The target was a transcription factor domain-containing protein from Fusarium, possibly a single domain of it.

Target sequence: MLTGKPPSFPPAIWEVVDRGPVWWGRDTQGYCSLSTVFQQISSMALYLDATTQMIEEFSIERIRIFEAALRPTYASLAIEDLTSPRSSPVDTPSSECDTESAQAFSLVRIFQHAALIYLYRAVCGLPANHALVQQHTQSCLDCIFSIQKPSKILNCAVLPICIAGAHSQCPKQQRLVRGLAGFIYDEIRFASVHSVIAVLEDIWKRAPDEDMTWNQMFANLNAQAIIL

Starting minibinder: HRRRRRESFSRRLFRLSERAERNGNYSLRDRLQEILDDGEDEEVPLQRILSRLISLMDDPSTSPEEIIDIVQVIVSFFMQLLASRR

Predicted starting complex, target first:
Amino acid sequence: MLTGKPPSFPPAIWEVVDRGPVWWGRDTQGYCSLSTVFQQISSMALYLDATTQMIEEFSIERIRIFEAALRPTYASLAIEDLTSPRSSPVDTPSSECDTESAQAFSLVRIFQHAALIYLYRAVCGLPANHALVQQHTQSCLDCIFSIQKPSKILNCAVLPICIAGAHSQCPKQQRLVRGLAGFIYDEIRFASVHSVIAVLEDIWKRAPDEDMTWNQMFANLNAQAIIL
Amino acid sequence: HRRRRRESFSRRLFRLSERAERNGNYSLRDRLQEILDDGEDEEVPLQRILSRLISLMDDPSTSPEEIIDIVQVIVSFFMQLLASRR
């Protein structure tokens, strides 16, 4: 009687060790990893708390350090990736692995843009209509909309969708975000996604000349809906 | 509200720990349990617990499927952390 295949053992140790750079947990030349972005978001939240409580002074030098750490990675690195001898051309040029890797690195750029919106809005106090805020909003949404559906990577982008969507001032863009959030809700049915949709609709109803602070925008992104 | 955030975080970590066990990743289960144990100590800041969870993404034994689950837990925590919780 054979009862024994689940759980399967991981791959042999040498296969695990030599997998090369990954999008989530180790920076590659010119690419910032997702774990690094998350560390920066956590550090910015601590910095905001410390400056709000007057424990630490607001510092332009500190802001420049956050900016540099979060600078989105674009085309020149993609070109270097394409020219590196990763795989020889074969009759099936597009593999699922290559497509998933490109989408995963797009996720990092999406979070970099969203983190910079947080930096400028919440930490620096820039208004929502400031050019830097709107440029990163547009770039974030362009990256999000480029991800092919269905995608497990896209389901990880709920926070950037919320942040960038909240700063979208174009009704056409807002309709696209609404559709995307609805699509993600249909796939994963988490109450947190429903809460994001409600928050976005509330923000989009407001007059365009009302300048909402970060705290005002997200006051109702509630803790109870995030649980699931 | 601080207790409520800890309870929400603990539930998601526990479910992730249970999934790691079902998948046979006992190393990840044990590390998640250590993070859960730290989270029960109210004197440990939630940001330190978050930092430990983020560090699991750097662990080479963590599988790509587990990364997706870990990211979703971190994202849910960030939605609480970055939003006004008043």
């Amino acid at each position: 009687m054979l009862t024994g295949k689940p759980p399967s053992f991981p791959p042999a140790i040498w296969e695990v060790v030599d997998r090369g750079p990954v999008w989530w947990g180790r920076d590659t030349q010119g690419y910032c990893s997702l774990s690094t972005v998350f560390q920066q978001i956590s550090s910015m939240a601590l910095y905001l708390d410390a400056t709000t409580q007057m424990i630490e002074e607001f510092s332009i030098e500190r802001i420049r350090i956050f900016e540099a750490a979060l600078r989105p990675t674009y085309a020149s690195l993609a070109i270097e990736d394409l020219t590196s001898p990763r795989s020889s051309p074969v009759d099936t040029p597009s593999s699922e692995c290559d497509t998933e890797s490109a989408q995963a690195f797009s996720l990092v750029r999406i979070f970099q843009h969203a983190a910079l919106i947080y930096l400028y809005r919440a930490v620096c106090g820039l208004p929502a209509n400031h050019a830097l805020v709107q440029q990163h909003t547009q770039s974030c949404l362009d990256c999000i909309f480029s991800i092919q559906k269905p995608s497990k990577i896209l389901n990880c982008a709920v926070l950037p969708i919320c942040i960038a969507g909240a700063h979208s001032q174009c009704p056409k863009q807002q309709r696209l975000v609404r559709g995307l959030a609805g699509f993600i809700y249909d796939e994963i049915r988490f109450a947190s996604v429903h809460s994001v949709i409600a928050v976005l609709e509330d923000i989009w109803k407001r007059a365009p000349d009302e300048d909402m602070t970060w705290n005002q925008m997200f006051a109702n992104l509630n803790a109870q809906a995030i649980i699931l | 509200h601080r207790r409520r955030r800890r309870e929400s975080f603990s539930r998601r970590l526990f479910r992730l720990s249970e999934r790691a066990e079902r998948n046979g990743n006992y190393s990840l289960r044990d590390r998640l349990q250590e993070i859960l144990d730290d989270g029960e100590d109210e004197e440990v800041p939630l940001q330190r617990i978050l930092s430990r969870l983020i560090s699991l993404m750097d662990d080479p034994s963590t599988s790509p499927e587990e990364i997706i689950d870990i990211v979703q837990v971190i994202v849910s925590f960030f939605m609480q952390l970055l939003a006004s919780r008043r």

All structures and effects on binding reported here came from calculation, and none was measured.

## Step 1: Q47L/S84R

Q47L/S84R was predicted to be neutral. Leucine rested against target L46 as glutamine had, and arginine, like serine, only grazed target N215. With the contacts essentially unchanged, the starting sequence remained the working design.

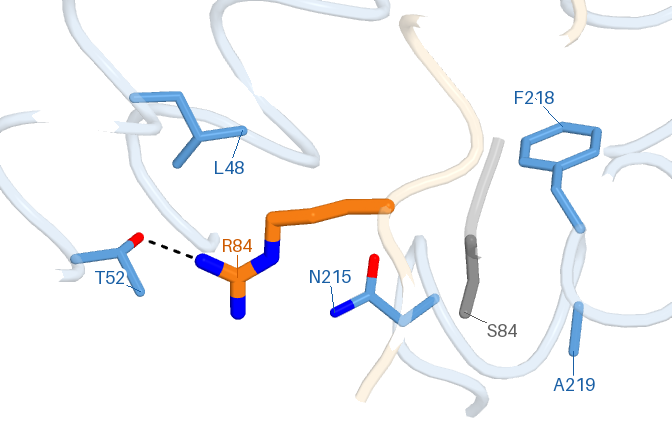
S84R near target N215 and F218, with the old side chain gray, the new one orange and target residues blue. These views use one predicted model apiece and draw its polar contacts as dashes; the text goes by what most predictions agree on, which may be fewer bonds.

## Step 2: R12F/M57N/I67L/S84R

R12F/M57N/I67L/S84R was strongly disfavored by the calculation and dropped. M57, in binder helix 3, had lain against target W24, L34, S35 and F38, and I67, in helix 4, against target W23 and W24. The binder now docked differently, with N57 by target P21 and L67 by target E100. Its F12 met target F190 and L228, but this apparently did not offset leaving the aromatic patch.

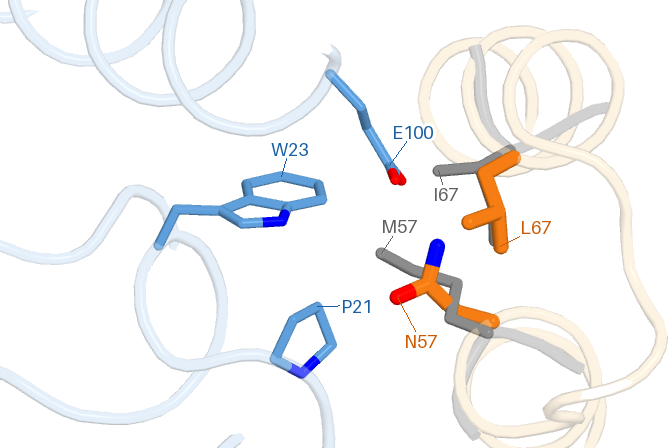
M57N and I67L with target P21, W23 and E100, the old binder overlaid on the new pose.

## Step 3: R22L/I74W

R22L/I74W was predicted to be tolerated, without gain, and was not kept. Position 22, in binder helix 1, made no lasting contact. Tryptophan in helix 4 preserved isoleucine's contact with target F38 and added I41. As the binder shifted, its F78 traded target F38 for Y118 and its L82 lost a backbone hydrogen bond to target W214, so gains and losses may have cancelled.

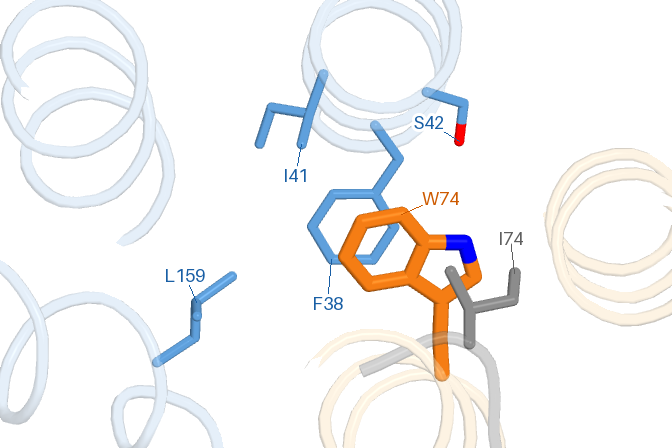
I74W among target F38, I41, S42 and L159.

## Step 4: L50F/D58Q/Q72Y/R86I

L50F/D58Q/Q72Y/R86I was expected to be a much weaker binder and was discarded. In a new pose, binder Y72 lay against target W23, K152, I153 and C156, and binder F50 against target P10 and I13, while I86 made no lasting contact. The hydrogen bond from binder D58 to target S35 was gone. Fresh aromatic contacts did not rescue the variant.

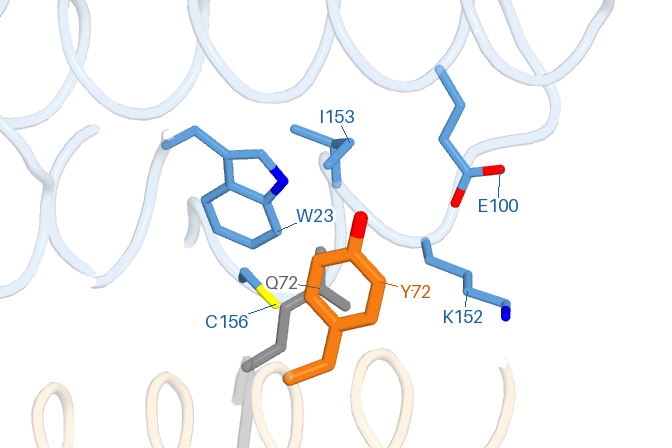
Q72Y beside target W23, K152, I153 and C156, the old binder overlaid on the new pose.

## Step 5: F78V/L81R

The calculation found F78V/L81R severely damaging, and it was rejected. F78, in binder helix 4, had spanned target F38, I41, S42 and L159, whereas valine reached only L159. Arginine exchanged leucine's contact with target A45 for a salt bridge to target D49. An ion pair was probably poor compensation for so much lost nonpolar packing.

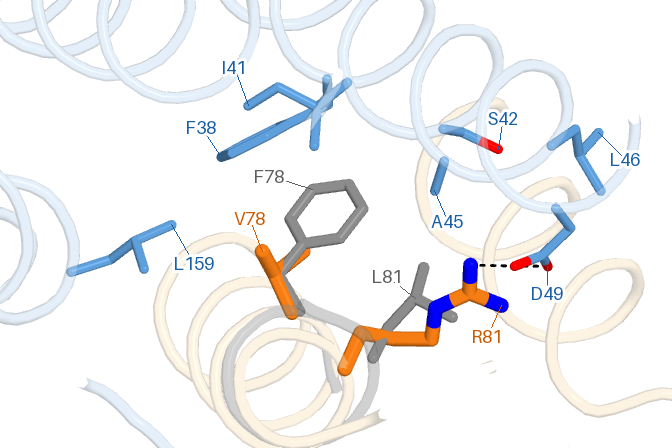
F78V and L81R with target F38, I41, A45, D49 and L159.

## Step 6: M57V/I67N

M57V/I67N was predicted to impair binding greatly and was not retained. The binder adopted another pose, in which its V57 merely brushed target G20 and P21 and its N67 had no persistent partner. Both original residues had touched target W24, and a shorter side chain paired with a polar one plausibly covered that ring too poorly.

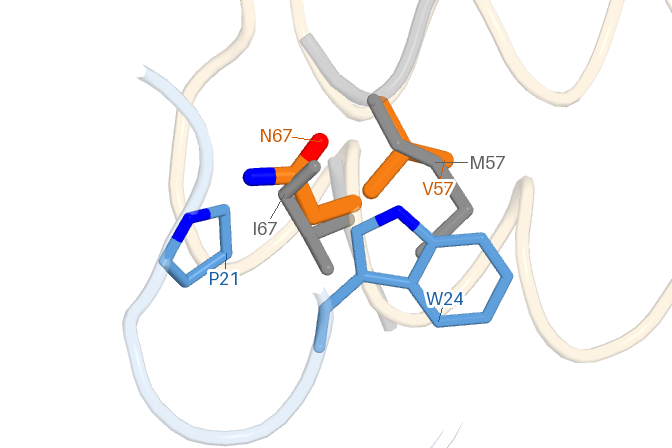
M57V and I67N near target P21 and W24, the old binder overlaid on the new pose.

## Step 7: R12W/I74M

R12W/I74M was predicted to be deleterious and was set aside. Tryptophan in binder helix 1 met target A225, where arginine had only skimmed L228, and methionine kept isoleucine's contact with target F38. The binder moved somewhat, but these contacts did not explain the decline.

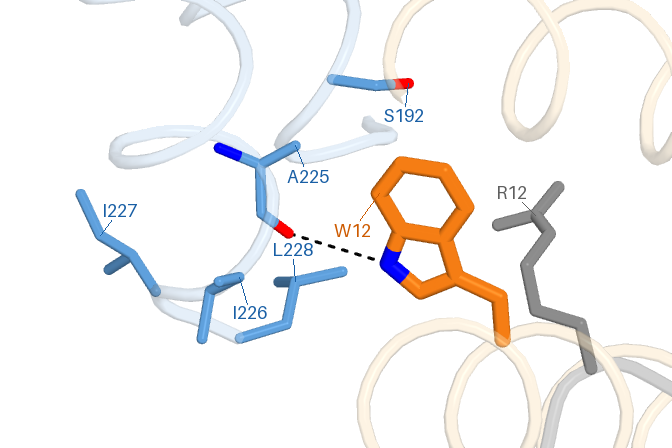
R12W near target A225 and L228.

## Step 8: R11K/M57H

R11K/M57H was predicted to be neutral, leaving the working design unchanged. Position 11 stayed clear of the target. Histidine gave up target L34 and F38, kept W24 and S35, and hydrogen-bonded to the G25 backbone. The shifted binder lost its D58 bond to target S35 and its P64 contact with target W24, although its I70 now reached that ring. New contacts seemed to balance the old.

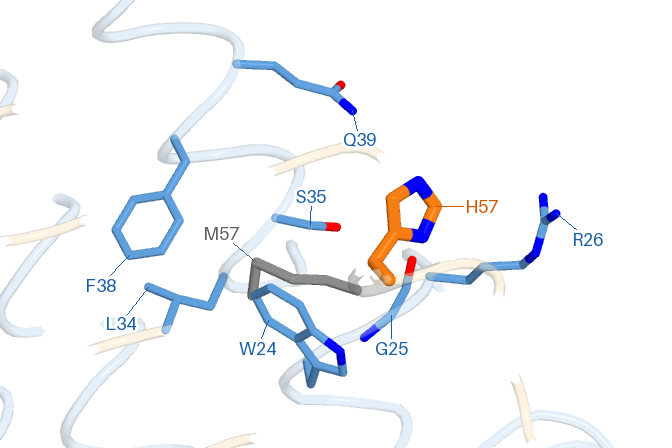
M57H with target W24, G25, S35 and F38.

## Step 9: R12Y/D58E/I74V/A83D

R12Y/D58E/I74V/A83D was heavily disfavored by the calculation and abandoned. In a different pose, binder E58 left target S35 for a salt bridge with R19, binder V74 moved from target F38 to W24, and binder Y12 met target F190 and L228. A83, late in binder helix 4, had touched target F218, which aspartate did not. A charge likely suited that nonpolar site badly, though it was not tested alone.

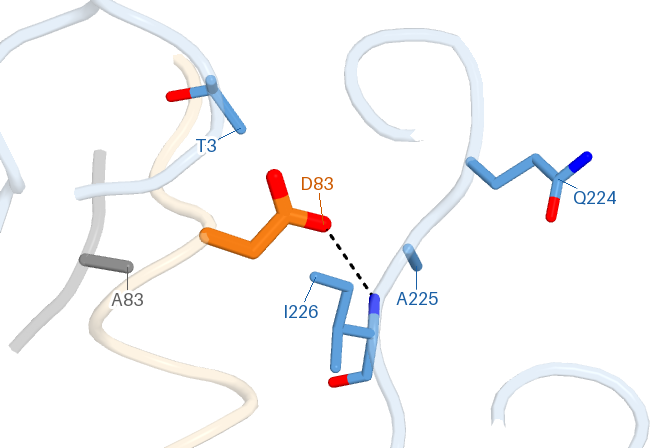
A83D near target T3 and I226, the old binder overlaid on the new pose.

## Step 10: D58L/I67M/Q80L/A83L

D58L/I67M/Q80L/A83L was expected to be a weaker binder and was not adopted. Binder L83 reached beyond target F218 into a hydrophobic pocket also lined by L159, C162, W214 and L221, while L80 found no partner. However, leucine could not reproduce the D58 hydrogen bond, and binder M67 left target W23 and W24 for P21. The shift also separated helix 3 from target L34 and L46, and the losses may have outweighed the filled pocket.

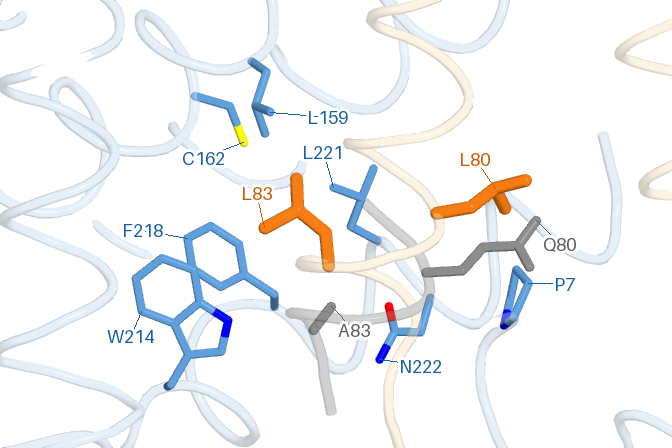
A83L and Q80L with target L159, C162, W214, F218 and L221.

## Step 11: R11H/R22P/I67L/F78H

R11H/R22P/I67L/F78H was predicted to be highly damaging and was discarded. The binder could not be placed reliably, so new contacts were unknown. Proline may have disrupted binder helix 1, and histidine put a polar ring where phenylalanine had met target F38, I41 and L159, but neither effect was isolated.

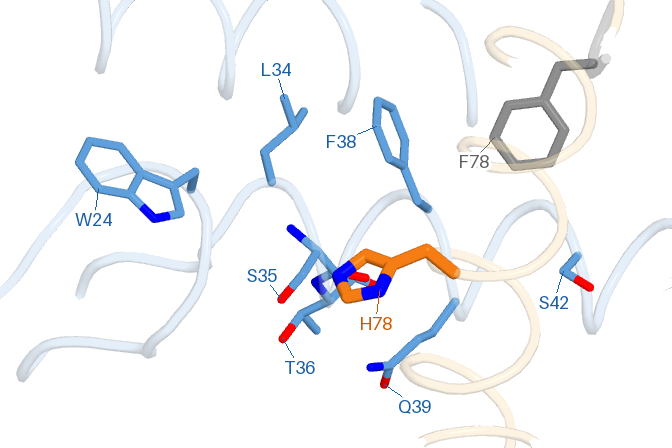
F78H with target F38, Q39 and S42, the variant overlaid on the earlier design's pose.

## Step 12: D58L/I67V

D58L/I67V was predicted to impair binding and was rejected. Leucine lay against target W24, G25 and S35, but lacked aspartate's hydrogen bond. The smaller valine held target W24 and lost W23, and binder M57 slipped off target L34. Either the missing bond or the thinner tryptophan packing could have been responsible.

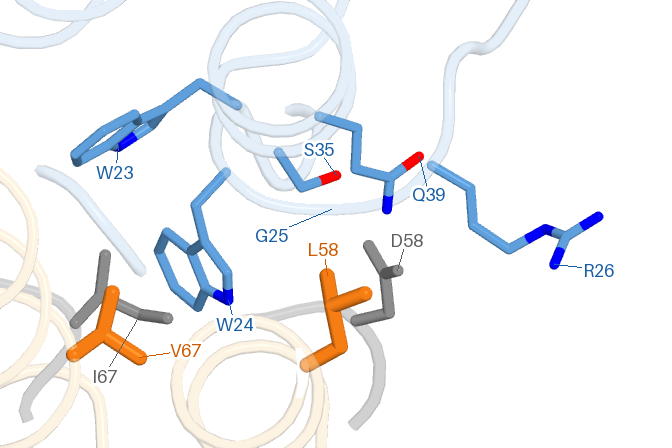
D58L and I67V with target W23, W24, G25 and S35.

## Step 13: G24F/Y26M/M57Y/I74F

G24F/Y26M/M57Y/I74F was expected to be a far weaker binder and was dropped. Binder positions 24 and 26 stayed away from the target. In a changed pose, binder F74 touched target F9, W14, W24 and F38, while binder Y57 left methionine's site for target V16 and R19. The two large rings may not have fitted together in the original arrangement.

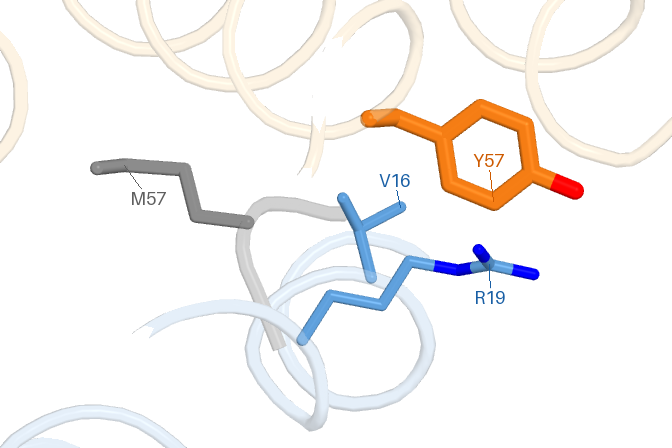
M57Y beside target V16 and R19, the old binder overlaid on the new pose.

## Step 14: V71I/A83L

V71I/A83L was predicted to improve binding and became the working design. Both mutations lay in binder helix 4. Isoleucine kept valine's contacts with target L34, F38 and C156 and added W23. Leucine extended from target F218 to L159, W214 and L221, and the backbones of binder residues 83 and 84 hydrogen-bonded to target N222. Binder M79 lost target L221. Modest enlargement probably filled spare hydrophobic space, this time with D58 and I67 intact, unlike step 10.

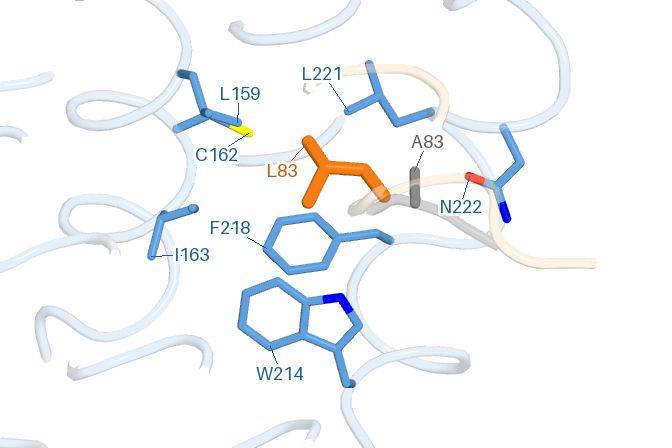
A83L among target L159, W214, F218, L221 and N222.

## Step 15: Q72M/L82I

Q72M/L82I was predicted to be strongly deleterious and was not kept. No dependable complex emerged. In the working design, Q72 had only grazed target N155 and C156, while L82 had met target I41 and Y118 and made a backbone hydrogen bond to target W214. Isoleucine's branch near the backbone may have fitted badly there, although Q72M could also have contributed.

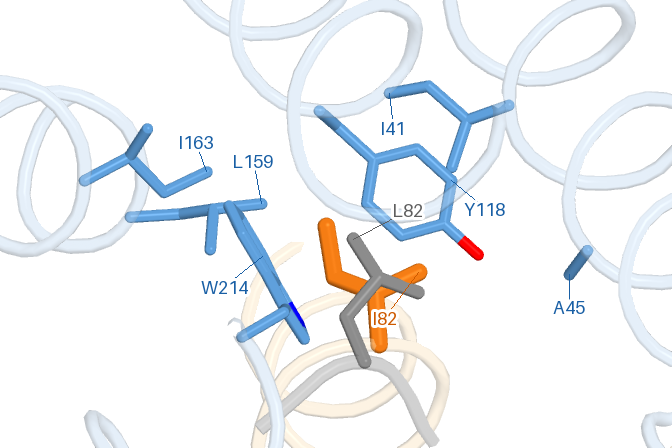
L82I with target I41, Y118 and W214.

## Step 16: Q47V/M57L/E66F/M79I

Q47V/M57L/E66F/M79I was favored by the calculation and became the new working design. Binder L57 retained target W24, S35 and F38 and the backbone bond to W24, losing L34. V47 kept target L46 without glutamine's hydrogen bond to S42, I79 kept target L159 but not V158, and F66 had no partner. Elsewhere, binder R12 gained target F190 and binder V75 gained target L159. The mutated residues added no contacts themselves, so the benefit, possibly from better seating, could not be assigned to any one.

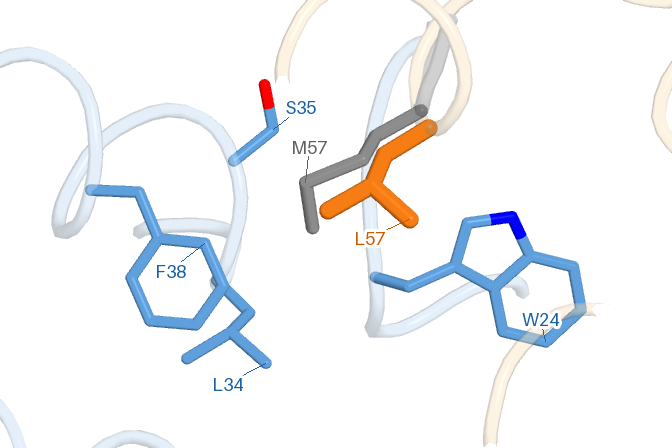
M57L with target W24, L34, S35 and F38.

## Step 17: R5I/P60D/Q72K/I74Y

R5I/P60D/Q72K/I74Y was predicted to be very damaging and was rejected. The binding mode was too uncertain to interpret. Binder R5 and P60 had made little or no contact, whereas Q72 had rested on target F190 and I74 on target F38. Adding a charge and a hydroxyl beside these rings may have been costly, but the cause remained unresolved.

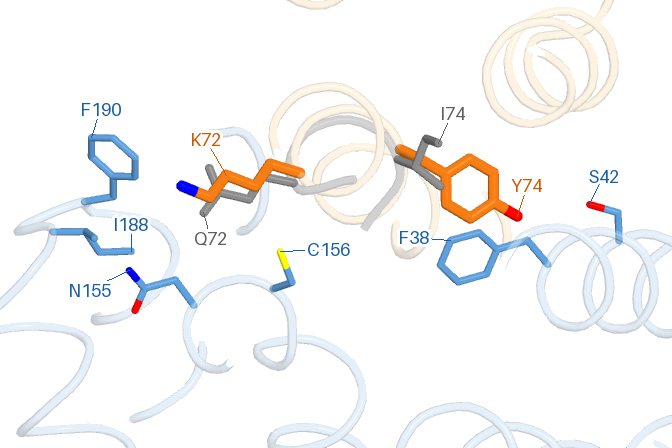
Q72K and I74Y with target F38, C156 and F190.

## What the predictions favored

The best design came from step 16 and carried Q47V/M57L/E66F/V71I/M79I/A83L.

Final sequence: HRRRRRESFSRRLFRLSERAERNGNYSLRDRLQEILDDGEDEEVPLVRILSRLISLLDDPSTSPEFIIDIIQVIVSFFIQLLLSRR

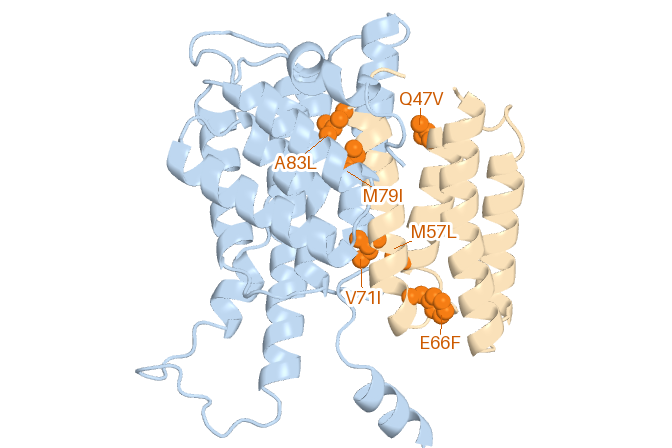
The final complex, target pale blue and binder pale orange, with side chains changed from the start shown as orange spheres.

The predictions favored a largely hydrophobic face on binder helices 3 and 4. At one end, medium-sized aliphatic residues (L57, I67, I68 and I71) covered the target patch formed by W23, W24, F38 and C156, with binder D58 hydrogen-bonding to target S35. In the middle, binder I74 met target F38, and the ring of binder F78 bridged target F38, I41 and L159. At the other end, binder L82 lay against target I41 and Y118, and binder L83 filled the pocket of target L159, W214, F218 and L221.

The calculation disfavored every variant that replaced binder D58, I67, Q72, F78 or L82, or put an aromatic residue at position 12, though these changes always came with others. Position 57 accepted leucine or histidine, while variants with asparagine, valine or tyrosine docked elsewhere. At position 74, only the tryptophan variant matched isoleucine. Overall, the predictions favored small nonpolar adjustments that preserved the pose, and argued against trading packing for salt bridges or loading the interface with several bulky rings.